A binder for this cyclic nucleotide-binding domain-containing protein from Frankiaceae has to cover a long, largely hydrophobic surface assembled from helices, strands and loops. Aliphatic and aromatic side chains line the site, with arginines, a glutamate and a histidine among them. The chemical problem is to bury the nonpolar surface while accommodating those polar groups.

Target sequence: MTLVEAPLGEVGVFAGMHPDHLALLAGCARHAIFHPGDVLLREGDPADTLYVIRHGTVAIETFVQTRGLVPIETVGAGNVVGWSWLFPPYRLHFDARALSLVRATAIDGACLREKFSQDPALGYDVLSHLAQVLIERLQATRLRLLDVYANPGQG

Starting design, a 94-residue minibinder: DDDDDDKEIFFAIIFLNLEAIAAVFFQFLKIARKSSGFTSEDVEKALKRFEKIFKSFLKEIAKDVGLSSDEVSKFESQFDKIFKQMYKSLRKSQ

Here is the predicted structure of the unmutated complex.
């Protein structure tokens, strides 16, 4: 195990991305660290940041009146948190909370949208990689939901 | 109340994932509109086609997990709000 963070091109979500595009993406990026219990994203806030998880575990949470905040998804290294910056009105719909020490790459959404406007090839490359992550997560989520609801009494 | 909580959690899980997919597709349409050869009418038609496919997929998931028509309607109304914002955004000039 190494303490040095891998380049963005070696992180699962952006693996195989064109080097020139990785450089442009990095221009909108900064390092972020969260400690257990820290909130990465808060429902109702402006959606201005995409987080690529480099290390640690993040819970996506929703509020349920009788239970309070309930974790609905867990996201680990190589995955992405914060999708609402992609569509108006750019408002967060869920909380994201660190369950452990989290190291993330924070990518500024407005910066990235501006670069997509200037460079459609960059936009295609980034959005295609993000779409692949979402397809994989949707498939896993569908299987999880069928397991829970098709087999009552199973956790 | 426990049944209502479980359905609320199910809805949140589905909303989280389908919202993200719709958001990515919306950005592809914005890029296509700016690139060339695509009119606002072309991208609006593509969004309408996507919305139909999206709602068909939503209904398939709801059937798989046994949601009632009323529950599906509530689900659809939240996504209707999202699509309305996307249509509004596509109709504005650059």
């Amino acid at each position: 195990m190494t303490l040095v963070e891998a380049p963005l091109g070696e992180v699962g979500v952006f693996a195989g991305m064109h080097p020139d595009h990785l450089a442009l993406l990095a221009g909108c990026a900064r390092h972020a660290i969260f400690h257990p219990g820290d909130v990465l994203l808060r429902e109702g806030d402006p959606a201005d940041t995409l987080y690529v998880i480099r290390h640690g575990t993040v819970a996506i949470e929703t509020f349920v009146q009788t239970r309070g905040l309930v974790p609905i998804e867990t996201v680990g290294a190589g995955n992405v948190v914060g999708w609402s910056w992609l569509f108006p009105p750019y408002r967060l719909h869920f909380d994201a909370r660190a369950l452990s020490l989290v190291r993330a790459t924070a990518i500024d959404g407005a910066c990235l949208r501006e670069k997509f406007s200037q460079d459609p090839a960059l936009g295609y490359d980034v959005l295609s990689h993000l779409a692949q992550v979402l397809i994989e997560r949707l498939q896993a989520t569908r299987l999880r939901l069928l397991d829970v609801y098709a087999n009552p009494g199973q956790g | 109340d426990d049944d209502d909580d479980d359905k609320e959690i199910f809805f949140a899980i589905i909303f989280l994932n389908l919202e993200a997919i719709a958001a990515v597709f919306f950005q592809f349409l914005k890029i296509a509109r700016k690139s060339s050869g695509f009119t606002s009418e072309d991208v609006e038609k593509a969004l309408k086609r996507f919305e139909k496919i999206f709602k068909s997929f939503l209904k398939e998931i709801a059937k798989d997990v046994g949601l009632s028509s009323d529950e599906v309607s509530k689900f659809e109304s939240q996504f209707d709000k999202i699509f309305k914002q996307m249509y509004k955004s596509l109709r504005k000039s650059q």

All structures and effects on binding described here come from a structure prediction model, and none from a laboratory experiment. The binder meets the target mainly through its first helix, with support from the second and third. Each mutant is built on the incumbent, the best design so far, and compared with it. Mutations always refer to the binder.

## Mutant 1: D6E and L16I

Together, D6E and L16I are predicted to be neutral. Binder Asp6 forms a salt bridge with target Arg67 and a backbone hydrogen bond with Tyr149, whereas the longer Glu6 only grazes both. Binder Leu16 rests against target Ile60, Ile72, Glu73 and Phe94, and the β-branched Ile16 keeps just Ile72 and Phe94. The lost contacts appear dispensable in this setting. The starting design remains the incumbent.

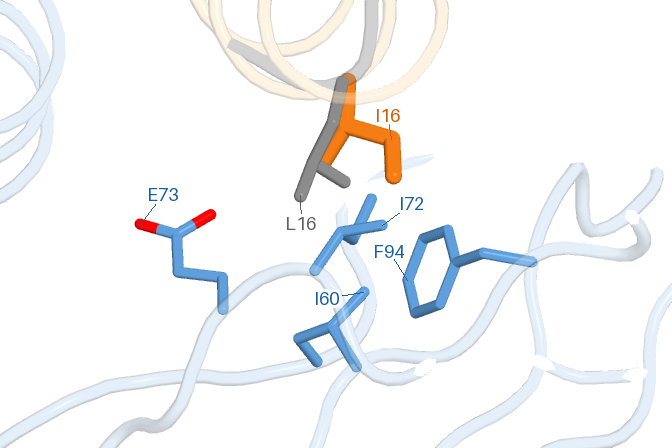
L16I, with the old side chain in gray, the new one in orange, and target Ile60, Ile72, Glu73 and Phe94 in blue. Throughout, dashed lines are the polar contacts of just the one model drawn; the discussion ignores those that don't recur across predictions.

## Mutant 2: Q27L

Q27L brings a large predicted loss. Binder Gln27 lies against target Leu86 and Leu127 while its amide hydrogen-bonds to the Leu86 backbone. Leucine might seem a natural match for these neighbors, but it cannot make that bond, and the model no longer places the binder with confidence. A plausible inference is that the amide fixes the helix in position and satisfies a backbone group that would otherwise be buried without a partner. Gln27 stays.

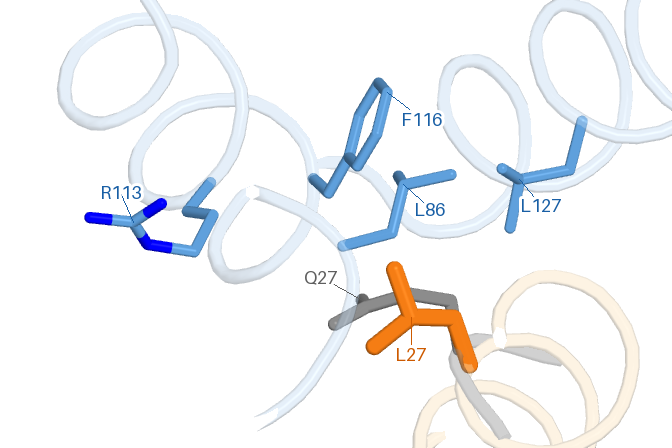
Q27L beside target Leu86, Arg113, Phe116 and Leu127.

## Mutant 3: A12I and M86Y

With A12I and M86Y, predicted binding is weaker. In the incumbent, binder Ala12 sits against target Thr62 and Ile72, and Met86, on the third helix, touches target Phe87. The mutant has no reliable pose from which to read new contacts. Both replacements are bulkier and could crowd their surroundings, but their effects cannot be separated, and neither is kept.

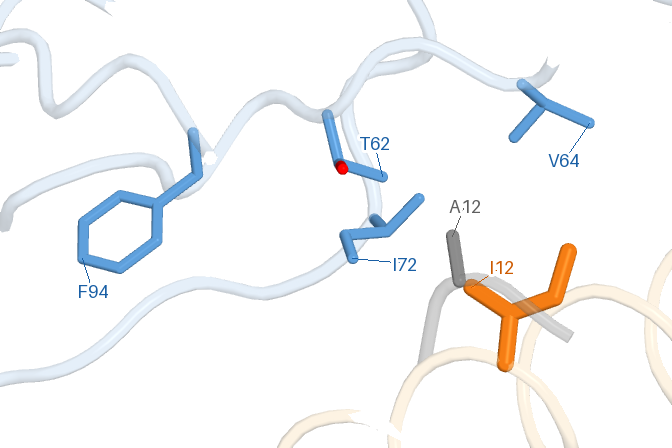
A12I among target Thr62, Val64, Ile72 and Phe94.

## Mutant 4: I9M and E19L

The combination of I9M and E19L is predicted to be deleterious. Binder Ile9 leans on target Val70, while Glu19 lies along target Phe87 and His93 and hydrogen-bonds to the histidine. The mutant's placement is uncertain. Leucine cannot reproduce the carboxylate's hydrogen bond, which is one possible cause, although the more flexible methionine at position 9 may also contribute. The incumbent stands.

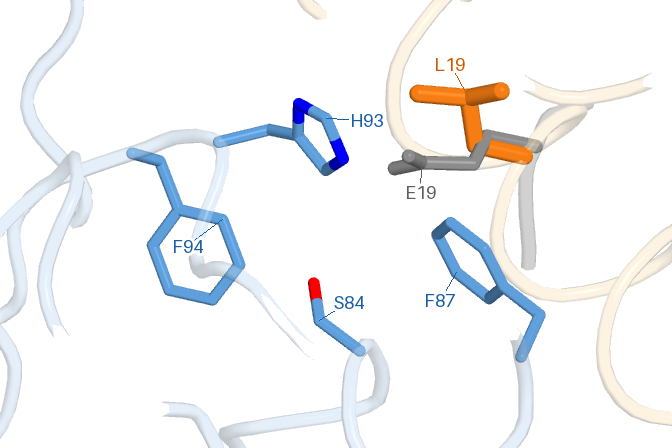
E19L near target Ser84, Phe87, His93 and Phe94.

## Mutant 5: E19D

E19D alone gives a predicted loss. Aspartate preserves the charge of binder Glu19 but is a methylene shorter. It only brushes target Ser84 and His93, giving up both the His93 hydrogen bond and the packing against Phe87. Farther along the helix, binder Lys34 stops resting on target Ser117. Position 19 seems to need reach as well as a hydrogen-bonding tip, which would also fit the result with leucine. Glu19 is retained.

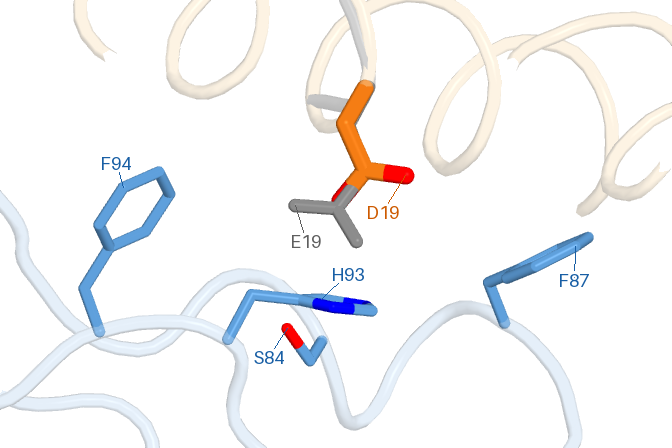
E19D with target Ser84, Phe87, His93 and Phe94.

## Mutant 6: E8I and I13D

Predicted binding is essentially unchanged by E8I and I13D. Binder Glu8 hardly reaches target Phe63 and Val64, and Ile8 finds no lasting partner. Binder Ile13 contacts target Ile72, Thr141 and Leu145. Asp13 keeps Ile72 and forms a salt bridge with Arg144, but also sits against the like-charged Glu73, so attraction and repulsion may roughly cancel.

Tolerance of a charge here suggests that isoleucine's hydrophobic bulk is not essential. Neither mutation is adopted.

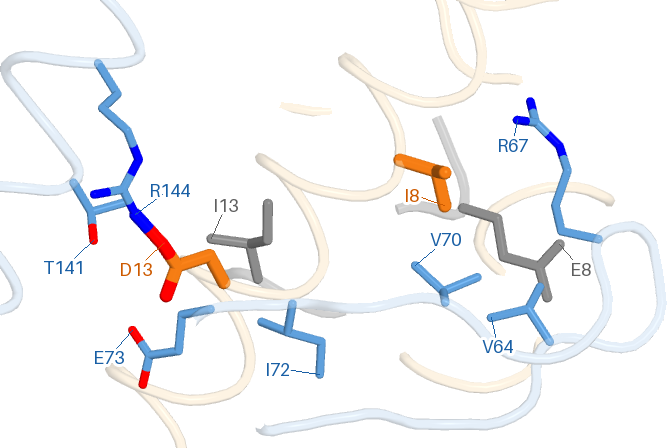
I13D and E8I, with target Val64, Arg67, Val70, Ile72, Glu73, Thr141 and Arg144.

## Mutant 7: I13A

I13A produces a large predicted gain. Binder Ala13 still touches target Ile72 but lets go of Thr141 and Leu145. Its neighbors rearrange: binder Ile9 picks up target Ile72, Ile14 reaches Leu138, and Leu16 reaches Trp83. Meanwhile binder Asp5, Phe10 and Ala12 lose target Val64, Tyr149 and Thr62, respectively.

The likely interpretation is that isoleucine props the helix up, and a methyl group lets the surrounding residues settle into better positions. Aspartate may have offered less relief because it is larger than alanine and carries a charge next to target Glu73. The I13A mutant becomes the incumbent.

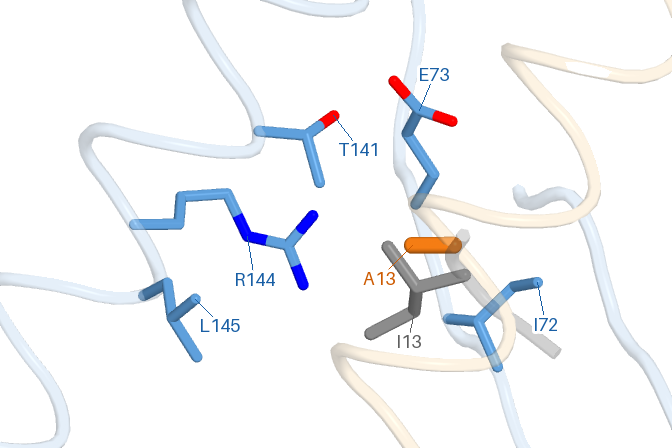
I13A facing target Ile72, Glu73, Thr141, Arg144 and Leu145.

## Mutant 8: I14N and A23M

Predicted binding is much weaker with I14N and A23M. Binder Ile14 covers target Leu138 and Thr141, which the polar Asn14 scarcely meets. Met23 keeps the contacts of binder Ala23 with target Leu86 and Phe87 and adds Ser84. Elsewhere, binder Leu16 loses target Trp83, and Asn17 loses both Leu138 and its hydrogen bond to Thr141.

Removing hydrophobic cover at position 14 and wedging a long chain in at position 23 could each unseat the helix. The pair does not distinguish between them and is discarded.

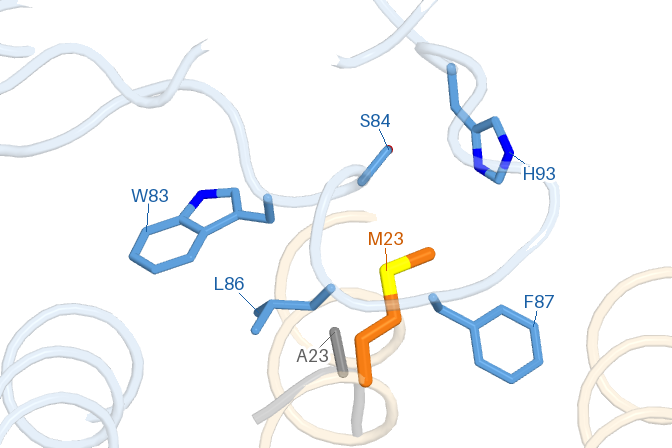
A23M against target Trp83, Ser84, Leu86, Phe87 and His93.

## Mutant 9: V65I and M86L

V65I with M86L results in a predicted loss. Binder Val65, on the second helix, touches target Leu145 and Tyr149, while Ile65 holds only Leu145. Leu86 preserves the contact of binder Met86 with target Phe87, but nearby binder Ile82 loses that ring. Binder Phe10 regains target Tyr149. Even conservative swaps on the supporting helices appear able to disturb the fit, though either could be responsible. The incumbent is unchanged.

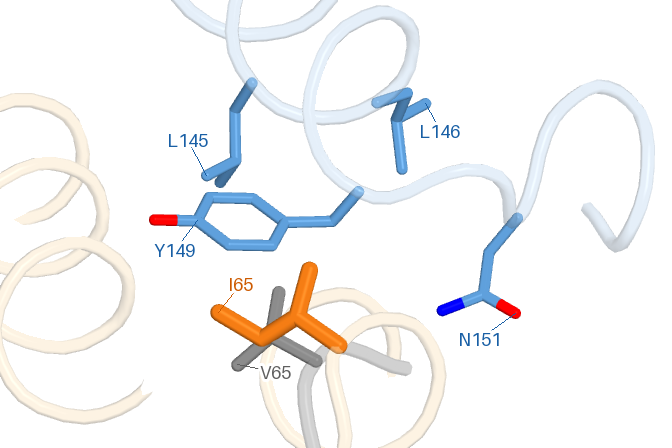
V65I near target Leu145, Leu146, Tyr149 and Asn151.

## Mutant 10: A13Y and F28Y

A13Y and F28Y together are predicted to be strongly deleterious. Where binder Ala13 touches only target Ile72, Tyr13 also spreads across Glu73, Thr141 and Arg144 and hydrogen-bonds to Thr141. Binder Tyr28 keeps the packing of Phe28 against target Tyr124 and Leu127 and forms hydrogen bonds with Ser128.

These additions coincide with losses in the middle of the helix: binder Ile14 and Asn17 leave target Leu138, and Leu16 leaves Trp83. This partly reverses the rearrangement seen with I13A, suggesting that bulk at position 13 again props up the helix, although F28Y may share the cost. Both are dropped.

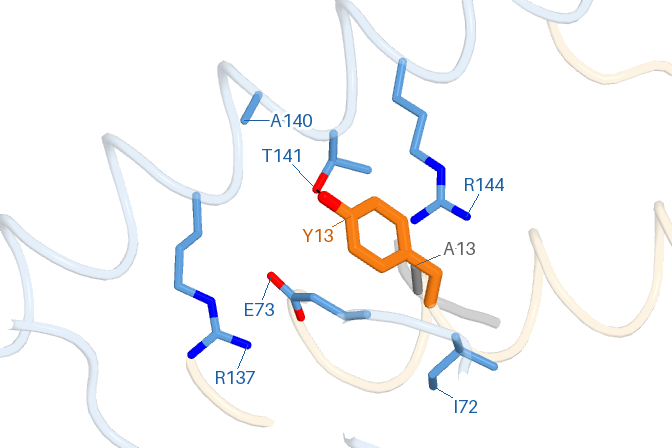
A13Y amid target Ile72, Glu73, Arg137, Ala140, Thr141 and Arg144.

## Mutant 11: I31S and Q78H

A large predicted loss follows I31S and Q78H. Binder Ile31 nestles among target Phe116, Pro120, Gly123 and Tyr124, and binder Gln78 hydrogen-bonds to target His93. The model finds no convincing arrangement for the mutant complex. Serine is small and polar and would probably leave the hydrophobic patch poorly filled, while histidine may not reproduce the glutamine's bond. Neither is tested alone or carried forward.

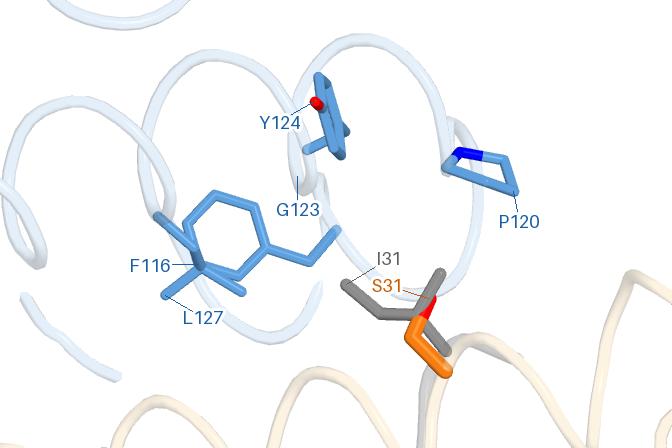
I31S beside target Phe116, Pro120, Gly123, Tyr124 and Leu127.

## Mutant 12: N17R and F26V

The N17R and F26V mutant has much weaker predicted binding. Binder Asn17 hydrogen-bonds to target Glu73, Arg137 and Thr141 and lies against Leu138. Arg17 keeps these partners, now making a salt bridge with Glu73 and bonding to the Arg137 backbone. Binder Phe26 covers target Phe87 and Pro88, but Val26 makes no persistent contact. Binder Leu16 also loses target Trp83, and Ile82 loses Phe87.

The missing aromatic ring is a reasonable suspect, though fitting a long arginine next to target Arg137 could also be costly. The incumbent holds.

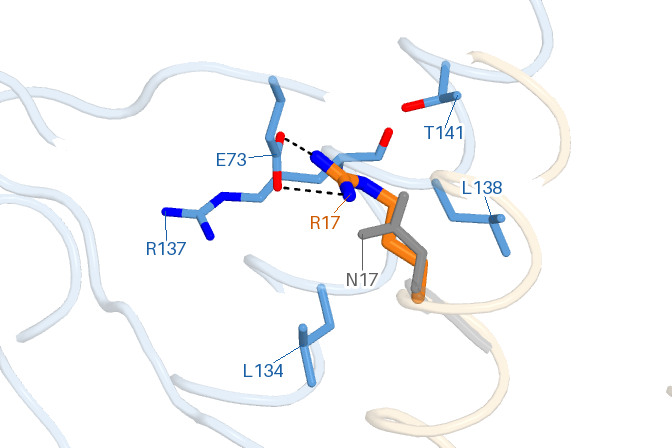
N17R with target Glu73, Leu134, Arg137, Leu138 and Thr141.

## Mutant 13: F57W and Q78M

F57W paired with Q78M is predicted to be deleterious. Binder Phe57 only skims target Leu138 and Arg142, and the larger Trp57 makes firmer contact with Leu138. Met78 gives up the hydrogen bond from binder Gln78 to target His93 and finds no stable replacement. The lost bond may outweigh the added packing, or the indole may fit poorly between the binder's own helices. The pair is set aside.

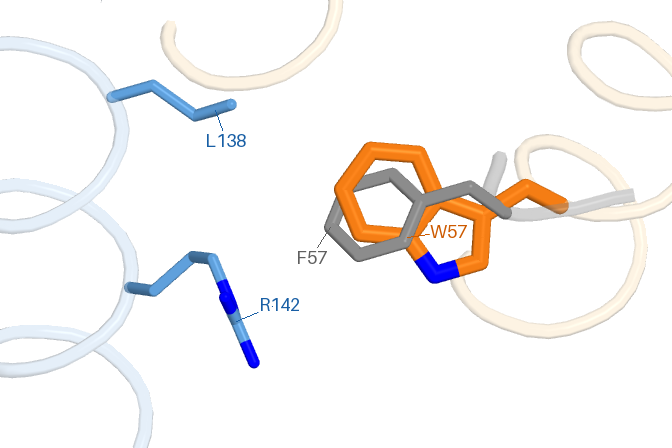
F57W next to target Leu138 and Arg142.

## Mutant 14: F10H and A23G

Predicted binding is stronger with F10H and A23G. Binder Phe10 lies against target Arg144 and Leu145, whereas His10 keeps Leu145 and adds a hydrogen bond to Tyr149. Gly23 retains only faint contact with target Leu86 and Phe87, on which binder Ala23 rests. Binder Ile14 gains target Arg142 and Leu145, and Gln27 gains Arg113. Some contacts lapse, including binder Ile9 with target Ile72 and the Asn17 bond to Thr141.

Histidine suits a spot that offers both a leucine and a tyrosine hydroxyl. Glycine may let the helix approach the target loop more closely, despite its low helix propensity. The credit cannot be divided, and both mutations enter the new incumbent.

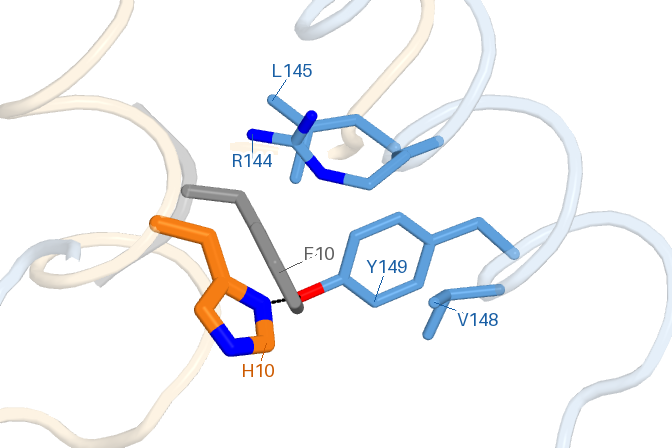
F10H by target Arg144, Leu145, Val148 and Tyr149.

## Mutant 15: D6R

D6R leads to a predicted loss. In this incumbent, binder Asp6 has only a glancing contact with target Tyr149, and Arg6 has no consistent partner. The hydrogen bond from binder His10 to Tyr149 disappears, although Asp5 gains a bond to target Thr66 and Leu16 gains Ile72. The effect may be indirect: an acidic residue suits the start of a helix, and reversing the charge could shift His10 one turn away. That fits the earlier tolerance of glutamate. Asp6 stays.

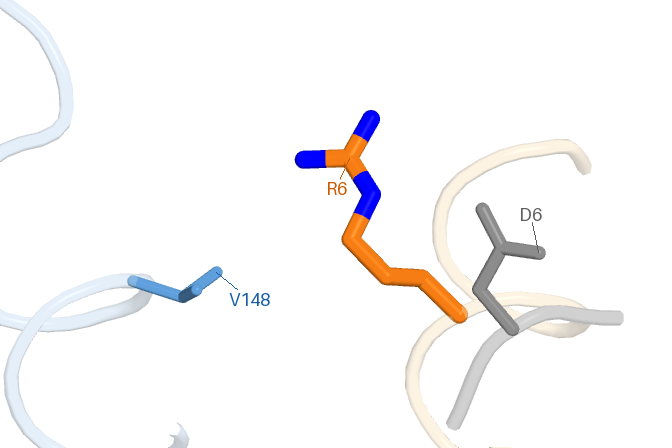
D6R near target Val148.

## Mutant 16: I21L and G66E

Introducing I21L and G66E makes predicted binding weaker. Binder Ile21 sits on target Leu134 and Leu138, while Leu21 trades Leu138 for Ala131 and Ile135. Binder Gly66, in a loop, has no regular target contact, and Glu66 just brushes target Tyr149. Despite some new contacts near the binder's N-terminus, His10 loses its bond to Tyr149, and Ile14 loses target Arg142 and Leu145. Either the altered branching or a less flexible loop could shift the helix. Neither mutation is kept.

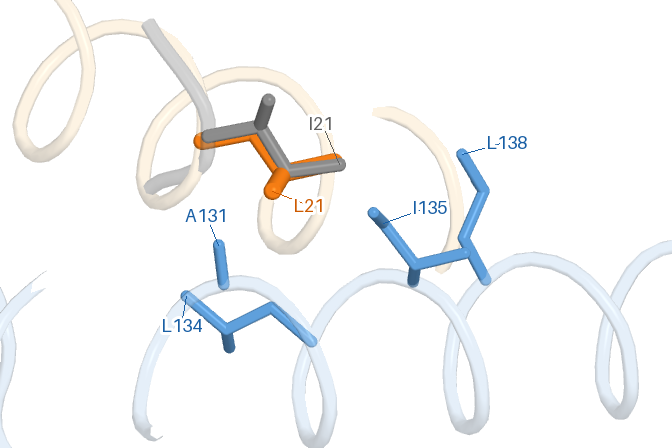
I21L against target Ala131, Leu134, Ile135 and Leu138.

## Mutant 17: E60D

E60D is predicted to be neutral. Binder Glu60 is at the fringe of target Arg142, and the shorter Asp60 makes no sustained contact. Elsewhere, binder Leu16 picks up target Ile72. Shortening an acid probably costs little here because, unlike Glu19, it holds no hydrogen bond to the target. The incumbent is retained.

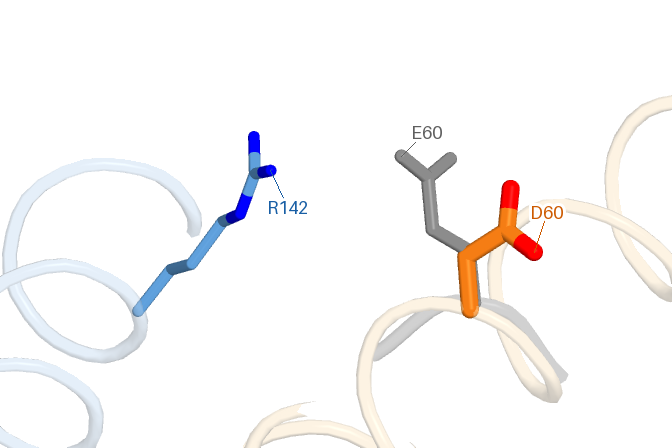
E60D near target Arg142.

## What the target wants

The best design is mutant 14, which carries F10H, I13A and A23G. Its predicted binding is much stronger than that of the starting design, and its interface is modelled with confidence.

Final sequence: DDDDDDKEIHFAAIFLNLEAIAGVFFQFLKIARKSSGFTSEDVEKALKRFEKIFKSFLKEIAKDVGLSSDEVSKFESQFDKIFKQMYKSLRKSQ

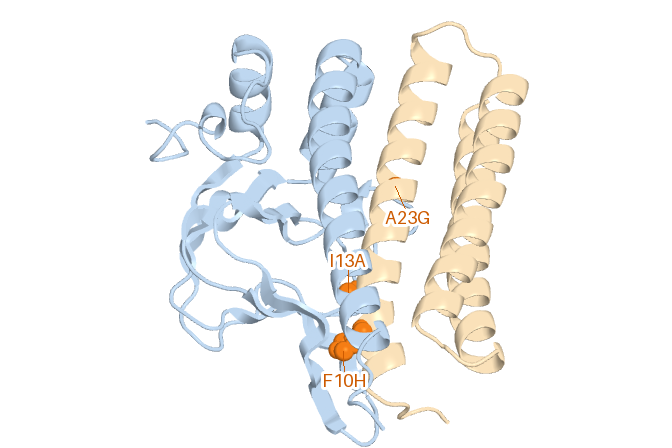
The whole final complex, with the target in pale blue, the binder in pale orange, and the side chains that differ from the start as orange spheres.

The predictions favor a long helix with small residues where it passes close to the target. The clearest case is alanine at binder position 13, facing target Ile72 and Glu73. Glycine at position 23 is favored together with histidine at position 10, which bonds to target Tyr149.

Hydrophobic side chains carry much of the modelled interface. Binder Ile14 and Ile21 cover target Leu138, Leu16 meets Phe94, Ala20 meets Trp83 and Leu134, and Val24 and Phe28 meet Leu127 and Tyr124. Binder Phe26 covers target Phe87 and Pro88, and Ile31 fills the patch around Phe116 and Pro120. From the supporting helices, binder Val65 touches target Tyr149, while Ile82 and Met86 touch Phe87. Evidence for these preferences comes from contacts and paired mutations, so it is less direct.

Single mutations support specific polar residues: glutamine at binder position 27 for the target Leu86 backbone, glutamate at 19 for target His93, and aspartate over arginine at 6. The predictions argue against replacing Gln27 with a hydrophobe, shortening Glu19 or putting bulk at position 13. More tentatively, they disfavor stripping hydrophobic surface from positions 14, 26 and 31, and adding a local contact at the expense of the fit along the whole helix.